User: The target is a Micrococcaceae peptidase: MSPGAERRNQRVEQIMWEVVDRLFETWADELQGINFAVRTAPTSASLERATARGETVPLGVATVRQERRNPHRSTRHVVLFRRPIETSAVDEHHLAHIVADVVIELVSEFLNVPPEEIDPIYGTGPHR

The starting binder is an antibody Fv: VH: QVQLVQSGAEVKKPGASVKVSCKASGYTYTNDLINWMRQAPGQGLEWMGWIRLFRGKTTYADKFQGRVTFTLDTSISTAYMELSRLRSDDTAVYYCARVRASGNTYAFAYWGQGTLVTVSS VL: DVVMTQSPLSLPVTLGQPASISCRSSQSSPFSSGFTRFHWYLQKPGQSPQLLIYLVSNRFSGVPDRFSGSGSGTDFTLKISRVEAEDVGVYYCMQKDPNPKTFGQGTKLEIK

The two are predicted to dock like this:
Amino acid sequence: MSPGAERRNQRVEQIMWEVVDRLFETWADELQGINFAVRTAPTSASLERATARGETVPLGVATVRQERRNPHRSTRHVVLFRRPIETSAVDEHHLAHIVADVVIELVSEFLNVPPEEIDPIYGTGPHR
Amino acid sequence: QVQLVQSGAEVKKPGASVKVSCKASGYTYTNDLINWMRQAPGQGLEWMGWIRLFRGKTTYADKFQGRVTFTLDTSISTAYMELSRLRSDDTAVYYCARVRASGNTYAFAYWGQGTLVTVSS
Amino acid sequence: DVVMTQSPLSLPVTLGQPASISCRSSQSSPFSSGFTRFHWYLQKPGQSPQLLIYLVSNRFSGVPDRFSGSGSGTDFTLKISRVEAEDVGVYYCMQKDPNPKTFGQGTKLEIK
């Protein structure tokens, strides 16, 4: 794998954590209940749901996972899909804004707070 | 069950430093925080700041900026609070606390037992 | 900084009688969401603080239903319908806005 390709494979996760770190300045307590991760590609379930709704390939998902033996031990997850995000970006500056907007939108789903109130940079990037 | 166990009481002279430990059990590593508070004798609670257990990122209340340092040893699930250039008005019980992640309380549900730090000449 | 002002600071109560504690914040939440990040804690003698009421009005696990919280904007109230001996301690309000998190001065509840 070339150095540029290897660096690109890590870039989405690095940007995601930079966004999450910024959100912790205001939303620290609320974010503690949310796990963040990056997958290479959407799950089959996410693709099937998007296809059934006539939607484009999802860039991420916010899900709740219940413990098999204890339904009161649910966990909340924000998962970004690296390849659709990379495909949507025209350069690294654009990539950073896409990642930020996706993270903020998915966090917005859990907090029931509009994305604009979560982070004032939401929707301010060069391409939407 | 989440549990926070703190180090024992300390007696210090003015100008010294103190380092209080807070060992966490049952914590989640990706976004968990340890918050630090203190309570002077006969007085109320004062928030000092927090550290993220996974990232090591810190936020300090302005009053303590420059005198307090939070650190982390992930291998033993322990957070530390160090307060330097101690003054007599730093005499207090120091607490660590965590938010309960499940149930969306957004409030400090888990507290350490407290560490008395006495600063006297 | 958001200043939280409690009243009264000392609250002697007869067993079985109601009690009420007020807390006023110096500013309301800047967010339009339905959550007001306002909580009540009880510190019993010789113990660490314990969470009592979260998000204005929700009782934490194990808290008796004689405790209730209410309020909006800048004015919040904790009520105990019938005070019991185990309710002795110092009650703190706290509001979490962007830094710093701040507590009220405390209300010491004691039995007459």

Where do they meet?

Reply: Mainly along the target's helical stretch from W17 to Q32 and the strand after it. HC and LC mark the binder's heavy and light chains, each numbered sequentially. HC N31, L33, W50 and R52 gather around target F24, and HC F54 rests against target W17. Salt bridges link HC R52 and R55 to target D21, and LC R37, K96 and K101 to the acidic patch at target D29 and E30. All structures and binding changes here are computed predictions, unconfirmed by measurement.

User: LC K96 lies against target D29 and pairs with the charges of D29 and E30. How does LC K96L fare compared with the starting baseline?

Reply: It is predicted to fare far worse. No reliable pose emerges, so the new contacts are unknown. Leucine cannot form salt bridges and probably leaves the acidic patch short of a partner.

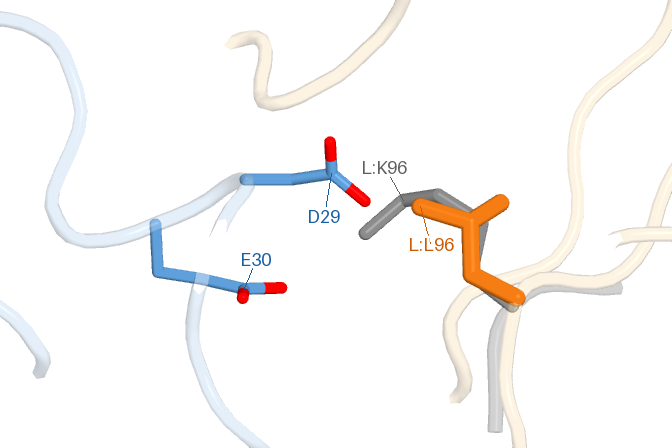
LC K96L beside target D29 and E30, with the old side chain gray, the new one orange and the target blue. Each close-up shows one of several predicted models, with close polar atoms joined by dashes; the text follows the consensus of the predictions, so the two can differ.

User: LC F35 grazes target L111, and LC P98 has no stable contact. Does LC F35Y/P98N enhance binding?

Reply: No, predicted binding is about the same, so the baseline stays. Neither new residue engages the target, which may explain the tolerance. Elsewhere, gains such as a salt bridge from LC R37 to target D29 come with some lost packing.

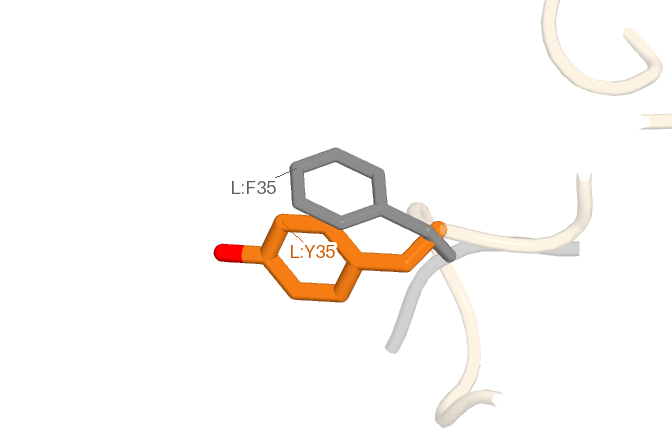
LC F35Y, with the old binder overlaid on the new pose and no target residue near enough to draw.

User: HC T30 lightly touches target W17 and N35. How would HC T30A change the interaction?

Reply: It is expected to change little, and is not kept. Alanine makes no lasting contact, and HC R55 comes off target W17. The threonine seems to contribute little here.

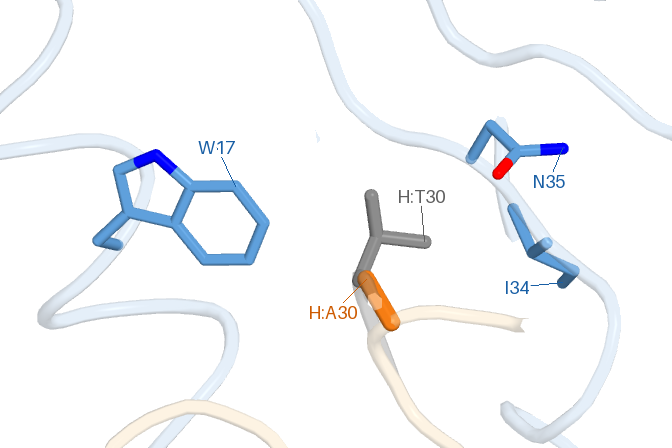
HC T30A with target W17, I34 and N35.

User: Summarise the binding consequence of HC T30A/R55G/N104Y. Besides that threonine, it replaces HC R55, which meets target W17 and D21, and HC N104, which hydrogen-bonds to target R76.

Reply: Roughly unaltered predicted binding, so the baseline holds. HC A30 brushes target N35, and HC G55 loses both the packing and the salt bridge. HC Y104 lies against target R76, which gains a hydrogen bond from HC Y106. Either HC R55 is dispensable or these gains offset its loss.

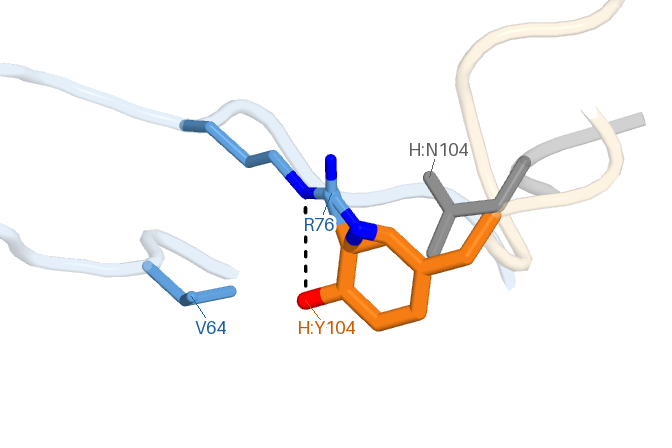
HC N104Y with target V64 and R76.

User: LC N99 only just reaches target E25. How does LC N99D fare against the baseline?

Reply: It fares better in the prediction and becomes the baseline. The aspartate still only grazes target E25, a like charge, so direct contact does not explain the gain. The effect may be indirect: HC D32 now hydrogen-bonds to the backbone of target G33, and HC K57 leans on target F24.

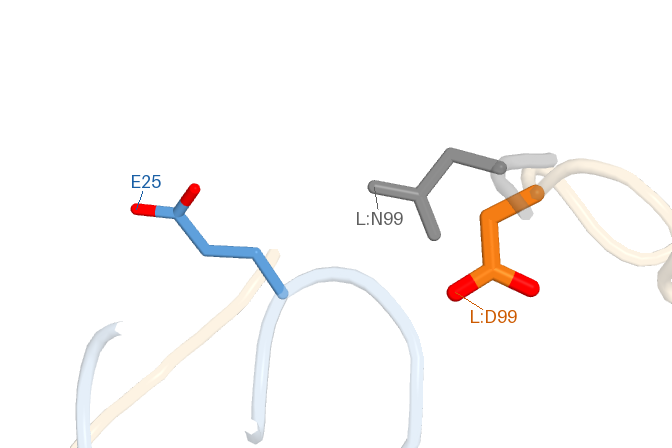
LC N99D with target E25.

User: HC T30 now hydrogen-bonds to target N35 and HC D32 to target G33, while HC A101 skims target G33 and R76. Does HC T30R/D32Q/A101V enhance binding?

Reply: Yes, it enhances predicted binding, and all three changes carry forward. HC Q32 hydrogen-bonds to target Q32, HC V101 and N31 pack against that same residue, and HC R30 grazes target N35. HC K57 gains a salt bridge to target E25, while HC N104 loses its bond to target R76. Enclosing target Q32 more fully may help, but no single change can take the credit.

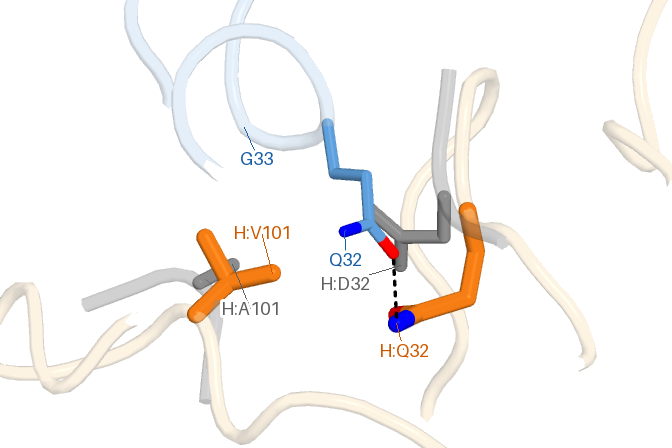
HC A101V/D32Q with target Q32 and G33.

User: LC S32 hydrogen-bonds to target E117, and LC P98 still has no steady partner. How would LC S32N/P98R change the interaction?

Reply: It is predicted to strengthen it, making this the baseline. LC N32 only brushes target T26 and W27, and LC R98 makes no stable contact. LC R37 gains a salt bridge to target D29 as some packing elsewhere is lost. Added positive charge may suit this acidic site, but the contacts give no clear explanation and the two changes are not separated.

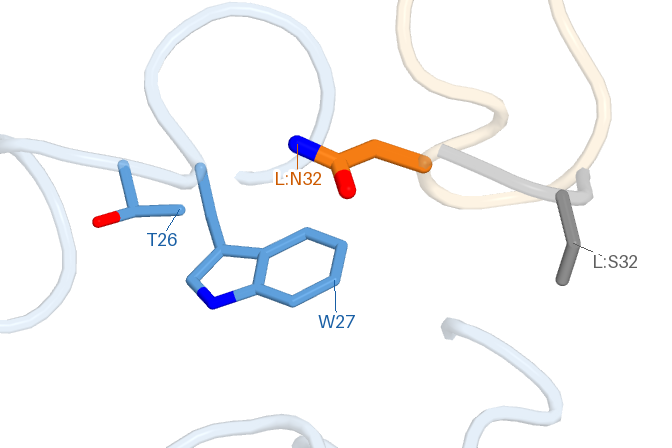
LC S32N with target T26 and W27, the old binder overlaid on the new pose.

User: LC D99 has no lasting target contact in this baseline. Summarise the consequence of reverting it with LC D99N.

Reply: Greatly reduced predicted binding, so the aspartate stays. Asparagine makes no steady contact either, but the heavy chain's contacts shift. HC W50 leaves target F24, HC R52 leaves target W17, and HC K57 trades target E25 for D21, which HC R55 also pairs with. This again suggests that the aspartate acts indirectly.

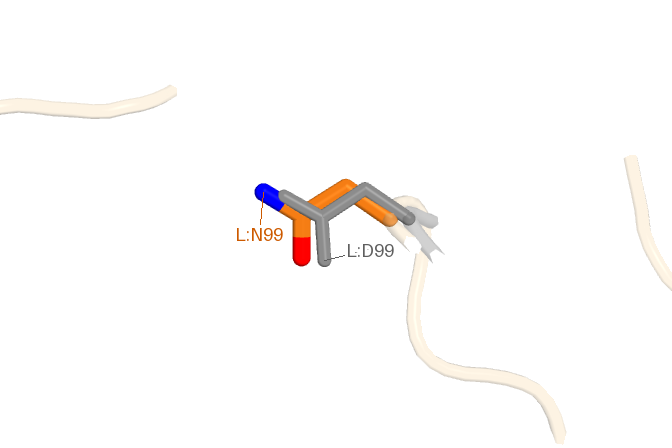
LC D99N, with no target residue near enough to draw.

User: LC K96 forms a salt bridge with target D29. How does LC K96R fare?

Reply: Far worse by prediction, and lysine stays. Arginine keeps the bridge, while HC R52 loses target W17 and other heavy-chain contacts form. With leucine also disfavored, the position seems to need lysine's shape as well as its charge.

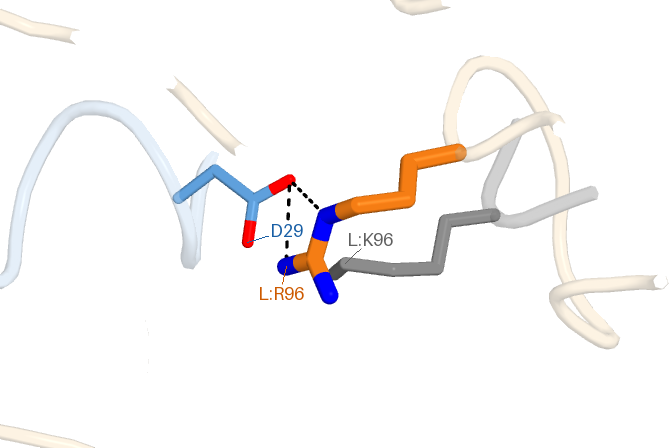
LC K96R with target D29.

User: HC F54 rests on target W17, and LC S33 hydrogen-bonds to target E30. Does HC F54L/LC S33D enhance binding?

Reply: No, it sharply reduces predicted binding and is dropped. The complex cannot be placed with confidence. Aspartate may repel target E30, and leucine gives up aromatic packing against target W17. Either or both could be responsible.

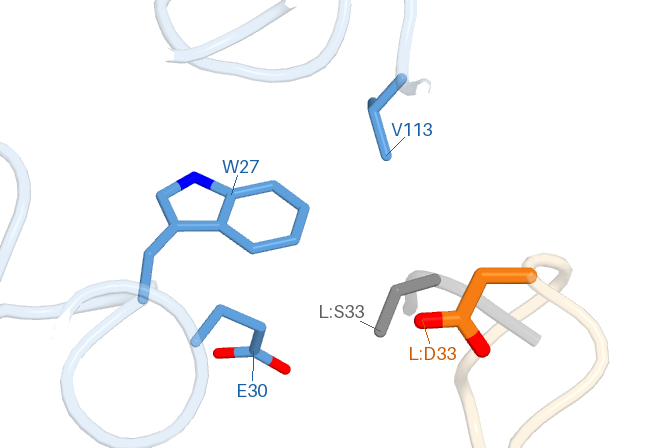
LC S33D with target W27, E30 and V113.

User: HC Q32 now only grazes target Q32, and HC S102 has no stable contact. How would HC Q32D/S102T change the interaction?

Reply: It is expected to weaken it, so the baseline stands. HC D32 still grazes target Q32, and HC T102 just reaches target R73. HC Y27, Y29 and R52 lose their packing against target R73, G33 and W17, respectively. Those losses may explain the decline, though it cannot be assigned to either change.

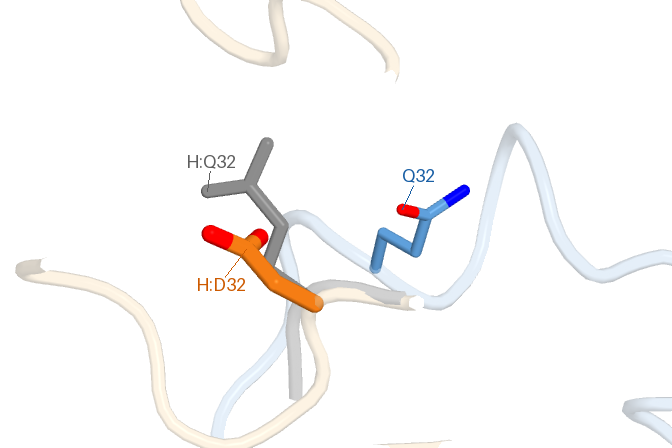
HC Q32D with target Q32.

User: HC R52 lies against target W17 and F24 and bridges to D21. HC R55 also touches target W17, and HC Y106 covers target D29 and E30. Summarise the consequence of HC R52Y/R55K/Y106R.

Reply: Much weaker predicted binding, and the variant is set aside. There is no trustworthy pose to read. Losing the salt bridge to target D21 or the ring over the acidic patch could each be costly, but their effects cannot be told apart.

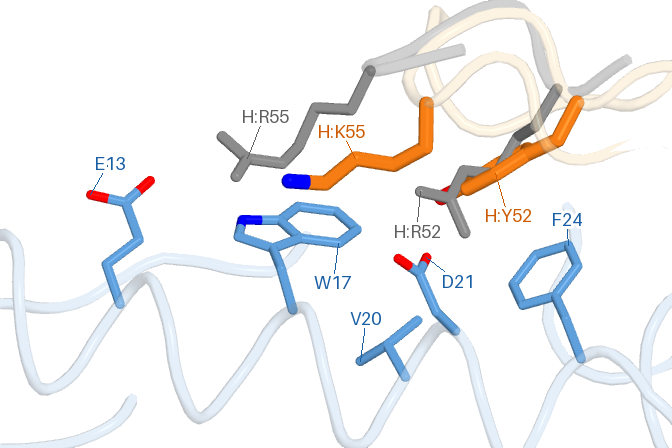
HC R52Y/R55K with target E13, W17, V20, D21 and F24.

User: HC R30 makes only glancing contact with target N35. How does HC R30K fare?

Reply: It is predicted to fare far worse, so arginine stays. Lysine brushes target W17 and N35, and HC R55 gains a bridge to target D21, but HC Y27, Y29 and R52 lose the same packing as with HC Q32D/S102T. Arginine may support the loop's arrangement in a way that charge alone does not.

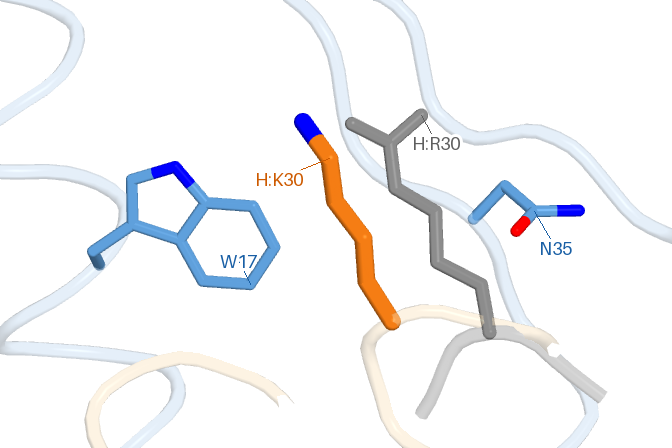
HC R30K with target W17 and N35.

User: HC Y27 sits against target R73, and HC Y29 against target G33. Does HC Y27V/Y29G enhance binding?

Reply: No, modelled binding falls steeply, and the baseline is kept. HC V27 has no steady contact, and HC G29 barely reaches target N35. HC R52 again loses target W17, despite gains at HC N31 and R55. Removing both rings probably costs packing, and glycine may loosen the loop.

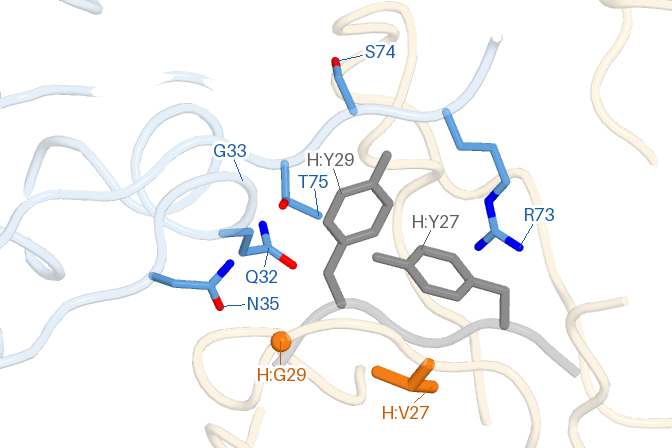
HC Y27V/Y29G with target Q32, G33, N35 and R73 to T75.

User: Which design is best overall?

Reply: The one carrying HC T30R/D32Q/A101V and LC S32N/P98R/N99D. It has a confidently modelled interface and is predicted to bind far better than the start: VH: QVQLVQSGAEVKKPGASVKVSCKASGYTYRNQLINWMRQAPGQGLEWMGWIRLFRGKTTYADKFQGRVTFTLDTSISTAYMELSRLRSDDTAVYYCARVRVSGNTYAFAYWGQGTLVTVSS VL: DVVMTQSPLSLPVTLGQPASISCRSSQSSPFNSGFTRFHWYLQKPGQSPQLLIYLVSNRFSGVPDRFSGSGSGTDFTLKISRVEAEDVGVYYCMQKDRDPKTFGQGTKLEIK

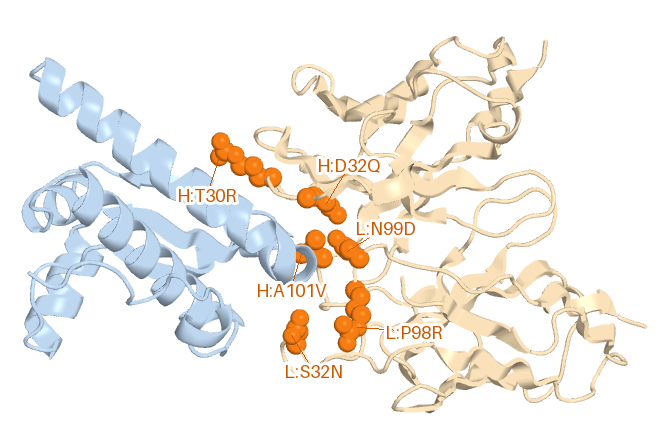
The whole final complex, with the target pale blue, the binder pale orange and side chains that differ from the start as orange spheres.

User: What does this target want from a binder?

Reply: The predictions favor aromatic and aliphatic packing around target W17 and F24, from HC L33, W50 and F54, with HC R52 touching both and pairing with target D21. Around target Q32 to I34, they favor hydrogen bonds from HC N31 and the HC L33 backbone, plus packing from HC V101 and Y29. HC Y27 adds a ring against target R73.

The acidic residues suit positive partners: HC K57 for target E25, and LC R37 and K96 for the D29 and E30 patch, alongside neutral LC S33 and aromatic HC Y106.

The predictions disfavor stripping the interface's rings or placing an acid beside target E30, though that evidence comes from combined changes. They also warn against assuming that similar side chains are interchangeable. LC K96R, LC D99N and HC R30K each greatly weaken computed binding, although the last two positions hardly touch the target.